User: The target is a DKNYY family protein with this sequence: MKKNILKILLFLVLGNVGFGDAAQILGDYYSIDKGKVYYRNKILEGANPKTAELIGFSLLKDDKNVYYVGEKIKDVKIKNFEKLGKNYWKNDNKIYYRDKKIENADIMSFKVLNEDYAKDKNHVYCGNEVIDPSPLLGKIKNPETFEFLPNGILYGKDKYNVYYISSTMSNCFDSYYFIHEVKGINKDKVEVLNKWFIKDDKNIYFKGKILEGVDYNTFEVLPNGDGKDKNRSYEYLTKDELKWF

The starting minibinder is: SNISDEDQAALRSMVLRAHARVIEGGFDPDDMDSDQRDEMSALAREQFAEVENSAMSPDAKILAAYLIFKVLKAGTGLTLETVQRMIDRALAQ

Backbone model:
Amino acid sequence: MKKNILKILLFLVLGNVGFGDAAQILGDYYSIDKGKVYYRNKILEGANPKTAELIGFSLLKDDKNVYYVGEKIKDVKIKNFEKLGKNYWKNDNKIYYRDKKIENADIMSFKVLNEDYAKDKNHVYCGNEVIDPSPLLGKIKNPETFEFLPNGILYGKDKYNVYYISSTMSNCFDSYYFIHEVKGINKDKVEVLNKWFIKDDKNIYFKGKILEGVDYNTFEVLPNGDGKDKNRSYEYLTKDELKWF
Amino acid sequence: SNISDEDQAALRSMVLRAHARVIEGGFDPDDMDSDQRDEMSALAREQFAEVENSAMSPDAKILAAYLIFKVLKAGTGLTLETVQRMIDRALAQ
């Protein structure tokens, strides 16, 4: 609907009204023009313009294949295709994040958590990778019940624990995670204050650690992300690693 | 802390080596291209495997992994002096 109106307006601006010849914009640099499917200025050889559709970020499918960033994903069977979320999809026997297969995912318990995170009964994933592959960097005890806290992308909980999740990089790829168990917290009373501060019914926690000496009753977060109580401020942005010990 | 003197020395050596590798590679978390991201990922994999395969006690391995994670996350943002203080404070707890 919106795309058809835009095509008509473009032709009127150019002083030429033509039907059936207009390029069809699918999104994310994909288009159909003169019976061919394009990514940017390159033809997707073999793509079917009659069945092509955008299914996620730079993800296009037709009746035979799935394409990511203009490239056909190799060794993918389109049979029983199902979109699971913005970046997650499956066929008969495999789950994918964009163009990457998730090895050993449990299909029956697989659930998308948000745009870039998912879980099954055995693991939590960022993209196609398990976030806790080594127990040395912490571990989510029960992935099946894991959920991110509302408005707290750095915090999650399962039926046993609350976690603060720190990563070496800002995206899923080539990132390592440290899974900090938030010790002493009452997980049934947890409230997210902002990205870095949470509380339960007794304490304030900063980046997964109890904030010692805080005045609980006057503590609040500020628009800039800092915390404060009646006695002092608690700056969230620090490069002084000694504040972590 | 119940980390032995031998394990403390091994832990310090591993953390300082990880920091030296980060500095030598110029891994600035605010300014890395895809090649540097790949190199840092390979470095991280190597460092955590070394901790896992070491003879240190389980508690020492956990602390070493945590300190190495902090060094990798900060990249070139930590001086050698700051890393030394991080190690000293962690071992004093």

Expert: All structures and binding outcomes here are computed predictions, not laboratory measurements.

User: What happens with p.Leu67Trp and p.Phe69Tyr, both in the binder's helix 3?

Expert: Leu67 has no steady target contact, while Phe69 rests against the target's Ser166, Ser167, Thr168, Tyr177 and Phe178. Predicted binding is weaker. The variant cannot be placed confidently on the target, so contacts offer no explanation and neither replacement can be singled out. The start remains the running best.

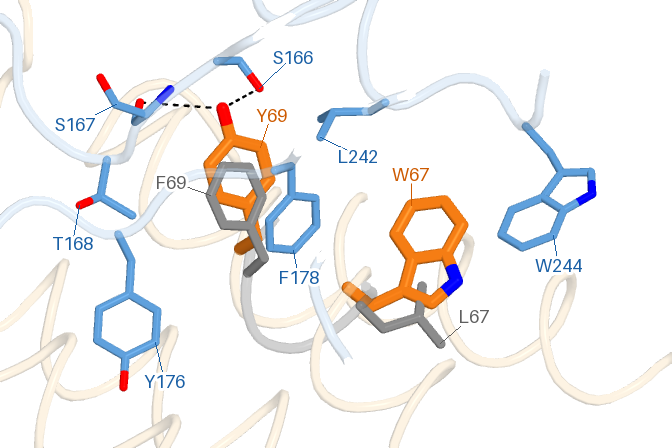
Binder replacements p.Phe69Tyr and p.Leu67Trp, old side chains gray and new ones orange, with target residues including Thr168 and Phe178 in blue. Here and below, any dashes link polar atoms that lie close in one sampled model; the text goes by what most predictions agree on, which may be fewer bonds.

User: And p.Arg45Lys in helix 2 with p.Lys70Asn in helix 3?

Expert: Arg45 grazes target Tyr176, and Lys70 forms a salt bridge with target Glu241. The calculation favors the pair, which becomes the running best. Lys45 still grazes Tyr176, and Asn70 brushes target Trp244. Binder Arg85 now pairs with Glu241, and binder Ala74 and Leu78 settle against Trp244, although binder Arg89 loses its hydrogen bond to target Phe245's backbone. This rearrangement may explain the gain, but neither replacement is isolated.

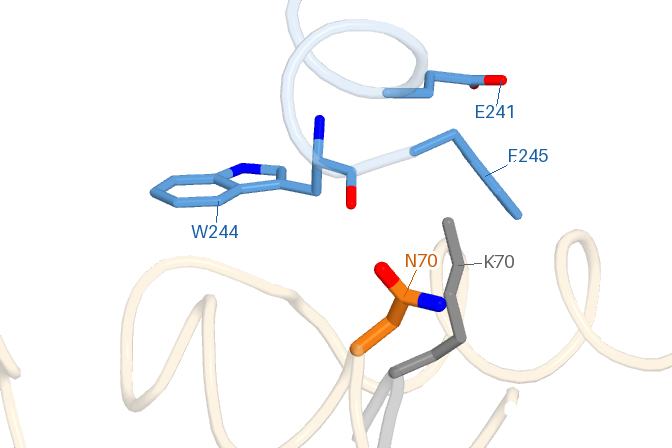
Binder p.Lys70Asn with target Glu241, Trp244 and Phe245.

User: What about p.Phe48Leu in helix 2?

Expert: Phe48 lies against target Leu137 and Tyr176. Computed binding goes down, so phenylalanine stays. Leucine reaches the same residues, but binder Val51 loses contact with target Leu136. The larger aromatic side chain probably covers this hydrophobic patch more fully.

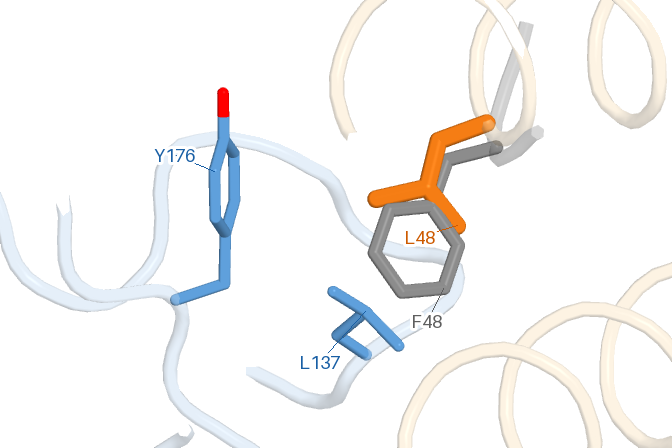
Binder p.Phe48Leu beside target Leu137 and Tyr176.

User: How does p.Phe69Thr fare?

Expert: The binder's Phe69 spans target Ser166 to Thr168, Tyr177 and Phe178, mostly strand residues. This replacement is strongly disfavored by the calculation and is dropped. No reliable bound arrangement emerges; a small, polar threonine plausibly cannot cover the surface that the ring does.

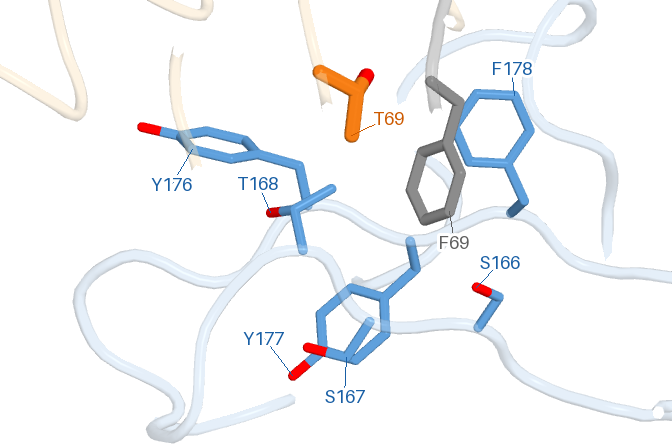
Binder p.Phe69Thr with target Ser166 to Thr168 and Tyr176 to Phe178.

User: What does p.Ala44Gln do in helix 2?

Expert: Ala44 touches target Tyr176. Predicted binding is stronger, making this the running best. Glutamine keeps that contact and hydrogen-bonds to target Thr168 and the backbone of Asp174. The binder shifts: its Lys45 leans on Tyr176, its Arg37 leaves target Met169, and its Ala74 and Leu78 leave target Trp244. The amide's reach to polar partners likely outweighs those losses.

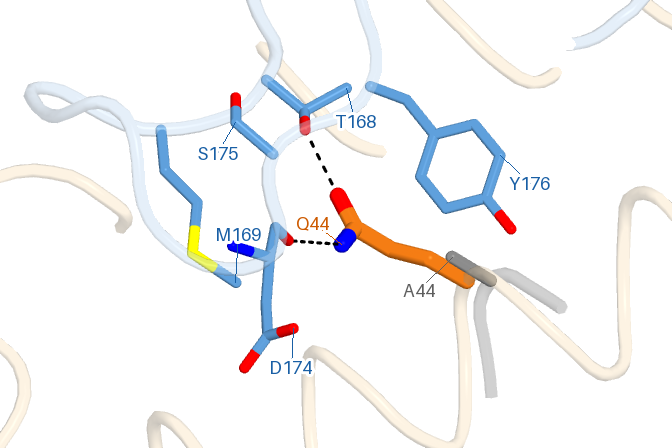
Binder p.Ala44Gln with target Thr168, Asp174 and Tyr176.

User: And p.Arg37Ser with p.Met40Glu, in the same helix?

Expert: Arg37 hydrogen-bonds to target Asn171, and Met40 sits against target Met169. Computed binding falls sharply, and neither is kept. Ser37 only skims target Met169 and Asp174, Glu40 lies on Met169, and binder Gln44 loses its bond to Asp174's backbone. A charge against the greasy methionine may be costly, as may the lost hydrogen bonds, but the effects cannot be separated.

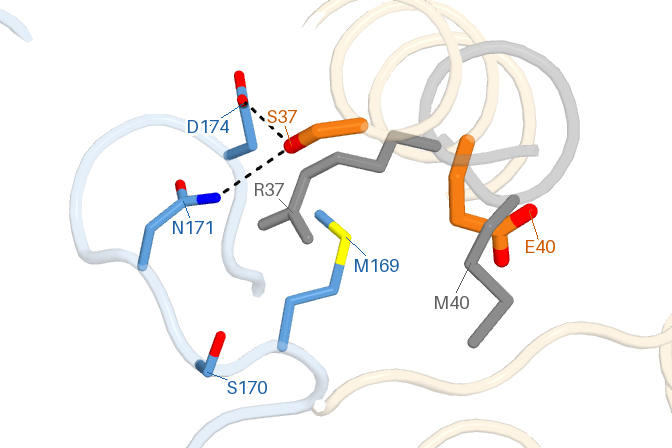
Binder p.Arg37Ser and p.Met40Glu near target Met169, Asn171 and Asp174.

User: What about p.Met40Phe?

Expert: The binder's Met40 contacts Met169 in a target loop. Computed binding goes up, and this variant becomes the running best. Phe40 holds the same partner, and binder Pro29 and Arg37 also close around it. A broad, rigid ring probably gives the target's methionine a better nonpolar seat.

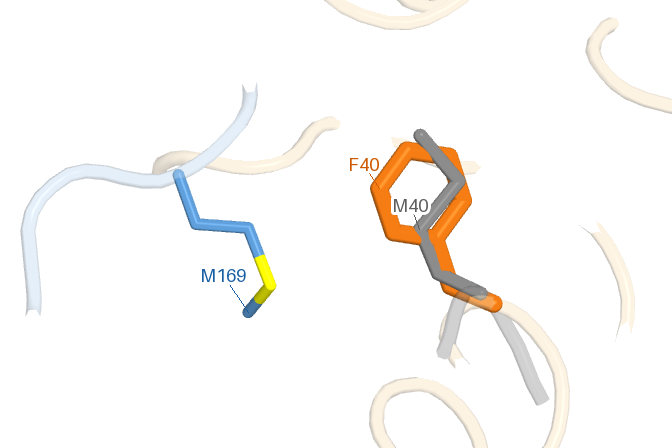
Binder p.Met40Phe beside target Met169.

User: How about p.Ser41Tyr in helix 2 with p.Ala65Tyr in helix 3?

Expert: Ser41 meets target Asp174, and Ala65 meets target Leu136. Predicted binding is much weaker, so both original residues stay. The tyrosines keep those partners, with Tyr41 adding target Tyr176 and Tyr65 adding target Leu137. Binder Met32 reaches target Met169, while binder Asp38 comes near the similarly charged Asp174. Crowding or repulsion could be responsible, with neither replacement individually to blame.

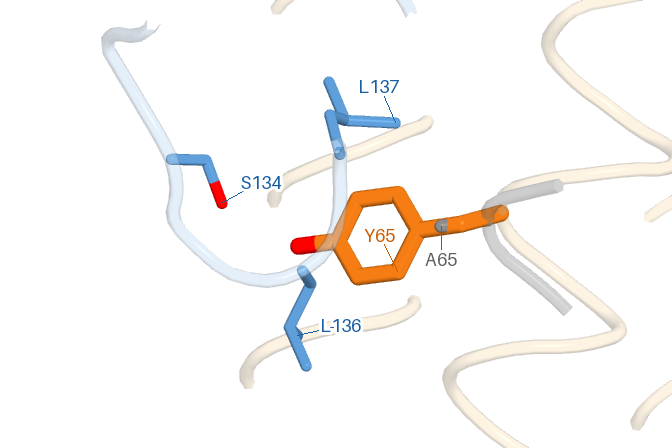
Binder p.Ala65Tyr with target Ser134, Leu136 and Leu137.

User: What happens with p.Tyr66Arg in helix 3?

Expert: Tyr66 rests on target Phe178 and Leu242 and hydrogen-bonds to target Lys209. Computed binding is about the same, and the running best stands. Arginine retains only Phe178, while binder Phe69 gains target Leu137. The tyrosine's other contacts appear dispensable.

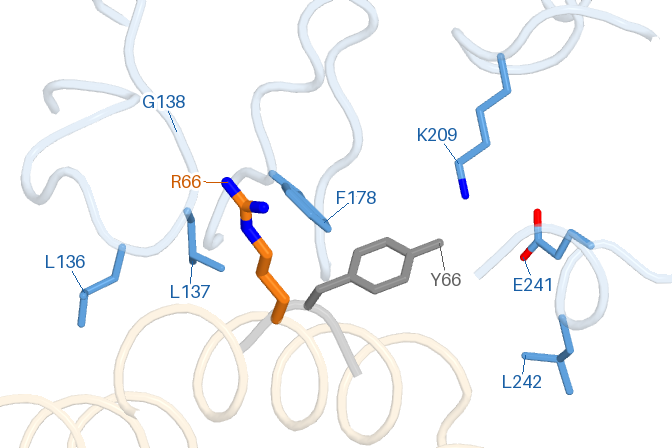
Binder p.Tyr66Arg with target Phe178, Lys209 and Leu242.

User: And p.Arg85Asp in helix 4?

Expert: In the running best, Arg85 makes only glancing contact with target Asp240. The calculation shows no real preference, so arginine stays. Asp85 puts a negative charge near Asp240, but the position is probably too peripheral for that to matter.

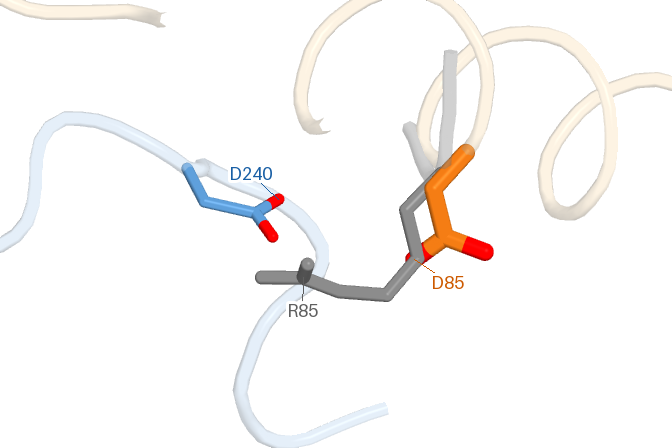
Binder p.Arg85Asp beside target Asp240.

User: What about p.Tyr66Glu together with p.Phe69His?

Expert: Tyr66 contacts target Phe178, Leu242 and Lys209; Phe69 covers target Ser166 to Thr168 and Tyr176 to Phe178. The pair is disfavored by the calculation and set aside. Glu66 keeps Phe178 and forms a salt bridge with Lys209, while His69 hydrogen-bonds to Ser166 but loses Tyr176. Binder Asp30 and Arg89 gain target Ser170 and Phe245, respectively. Histidine's smaller, more polar ring may fit less well, though this variant alone cannot show that.

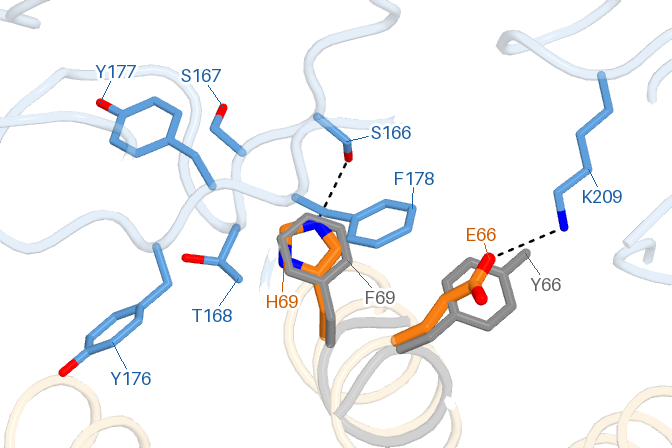
Binder p.Phe69His and p.Tyr66Glu with target Ser166, Phe178 and Lys209.

User: How does p.Phe69Leu compare?

Expert: Phe69 lies across those same target strands and the adjoining Thr168 and Tyr176. Computed binding drops steeply, so the ring is retained. Leucine gains target Leu137 but loses Ser166 and Ser167. Binder Leu72 reaches Thr168, and binder Lys73 loses its hydrogen bond to Ser167's backbone. Hydrophobicity alone seems insufficient; this surface probably suits a flat ring.

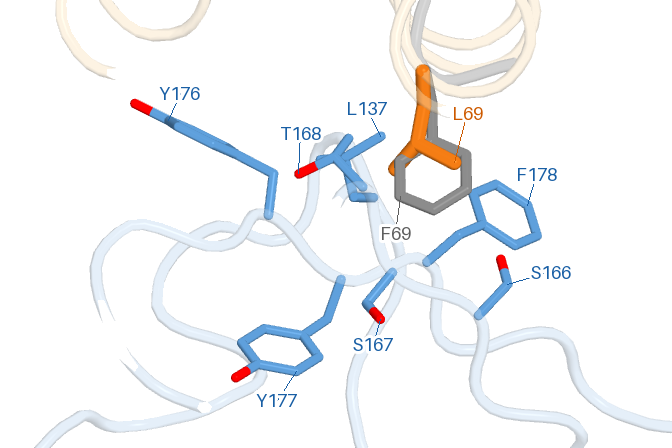
Binder p.Phe69Leu with target Leu137, Ser166, Ser167 and Phe178.

User: And p.Tyr66Glu alone?

Expert: Tyr66's target partners are again Phe178, Leu242 and Lys209. Predicted binding hardly changes, and the running best holds. Glu66 touches Phe178 and pairs with Lys209, while binder Asp30, Phe69 and Ala74 gain target Ser170, Leu137 and Trp244, respectively. This tolerance suggests that histidine at 69 causes the decline when the two are combined.

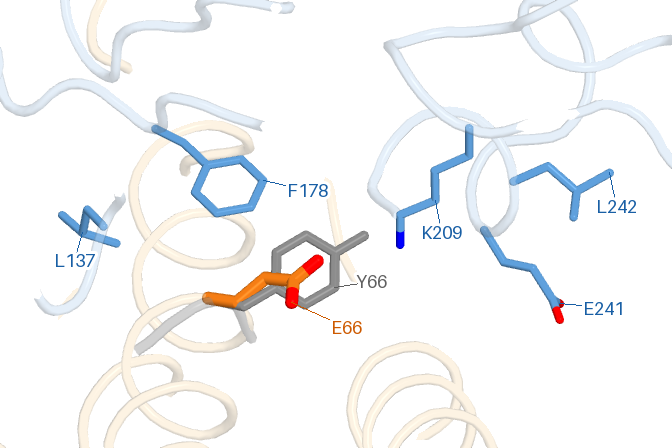
Binder p.Tyr66Glu near target Phe178, Lys209 and Leu242.

User: What do p.Gln44Leu and p.Tyr66Phe do together?

Expert: Gln44 hydrogen-bonds to target Thr168 and Asp174 and touches Tyr176; Tyr66 meets target Phe178, Leu242 and Lys209. The calculation heavily disfavors this variant, which is discarded. Leu44 touches Thr168 and Tyr176 without hydrogen bonds, Phe66 lies against target Phe178 and Phe245, and binder Pro29 leaves target Met169. Given position 66's tolerance, losing the glutamine's bonds is the likelier cause, though it is not isolated.

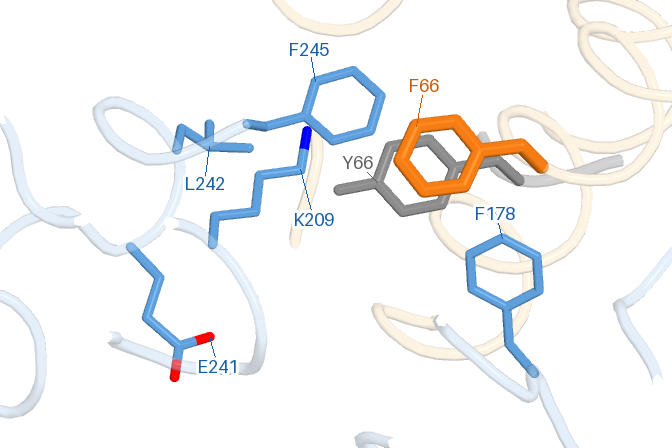
Binder p.Tyr66Phe with target Phe178, Lys209 and Phe245.

User: How about p.Tyr66Arg with p.Lys73Glu, also in helix 3?

Expert: Tyr66 has the same partners, and Lys73 bonds to target Ser167's backbone while lying along Thr168. Computed binding stays roughly level, and neither replacement is adopted. Arg66 keeps target Phe178, and Glu73 barely reaches the target. Binder Pro29 leaves target Met169, but binder Arg37, Lys45 and Phe69 gain target Asn171, Asp174 and Leu137, respectively, perhaps compensating. Lys73's bond appears nonessential here.

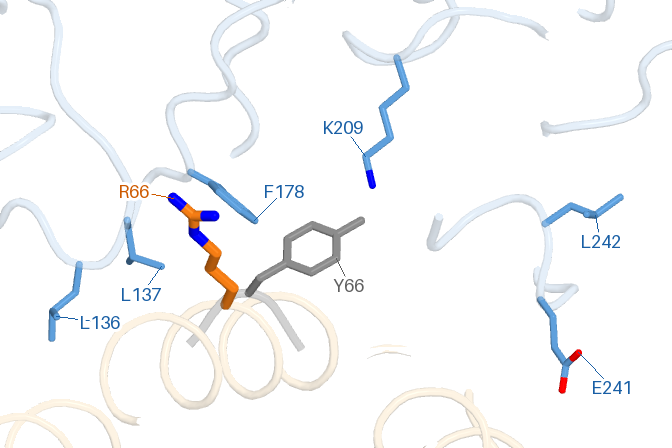
Binder p.Tyr66Arg with target Leu137, Phe178 and Lys209.

User: What happens with p.Gln44Arg?

Expert: The binder's Gln44 links target Thr168 and Asp174's backbone while resting on Tyr176. Predicted binding is far weaker, so glutamine stays. Arginine keeps the backbone bond and touches target Thr168, Ser175 and Tyr176, and binder Met32 reaches target Met169, but the hydrogen bond to Thr168 is gone. Glutamine's shorter, neutral side chain, able to donate and accept hydrogen bonds, probably matches this site better.

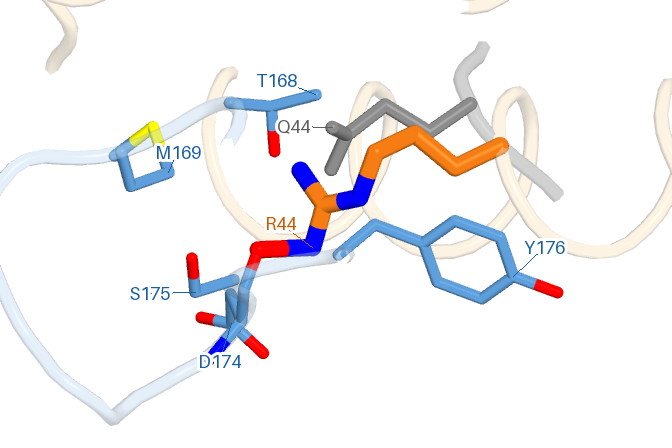
Binder p.Gln44Arg with target Thr168, Asp174, Ser175 and Tyr176.

User: Which design comes out best, and what does this target want from a binder?

Expert: The best carries p.Met40Phe, p.Ala44Gln, p.Arg45Lys and p.Lys70Asn, with a confidently modelled interface and much stronger predicted binding than the start: SNISDEDQAALRSMVLRAHARVIEGGFDPDDMDSDQRDEFSALQKEQFAEVENSAMSPDAKILAAYLIFNVLKAGTGLTLETVQRMIDRALAQ

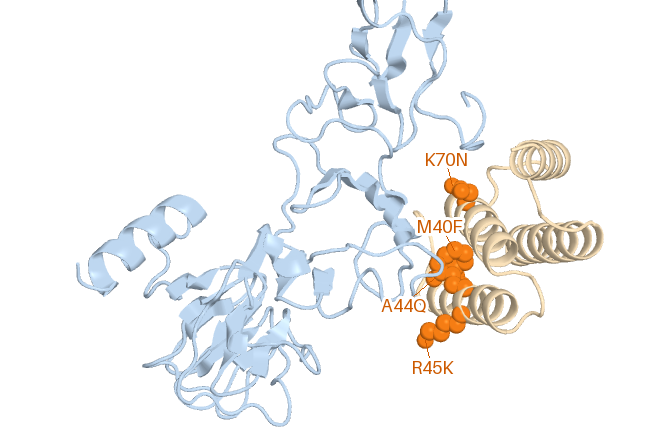
The whole final complex, target pale blue and binder pale orange, with side chains that differ from the start as orange spheres.

The predictions favor an interface carried by binder helices 2 and 3. They prefer phenylalanine at 69 across the target's strands, at 48 against target Leu137 and Tyr176, and at 40 against target Met169. At 44 they favor glutamine, bonding to both target Thr168 and Asp174's backbone. Binder Lys45 and Asn70 are favored as a pair, while positions 66 and 85 tolerate charge changes, as does 73 alongside Arg66.

The predictions argue against smaller or more polar side chains at 69, leucine at 48, and alanine, arginine or probably leucine at 44. They also disfavor the binder combinations of Trp67 with Tyr69, Ser37 with Glu40, and bulky tyrosines at both 41 and 65.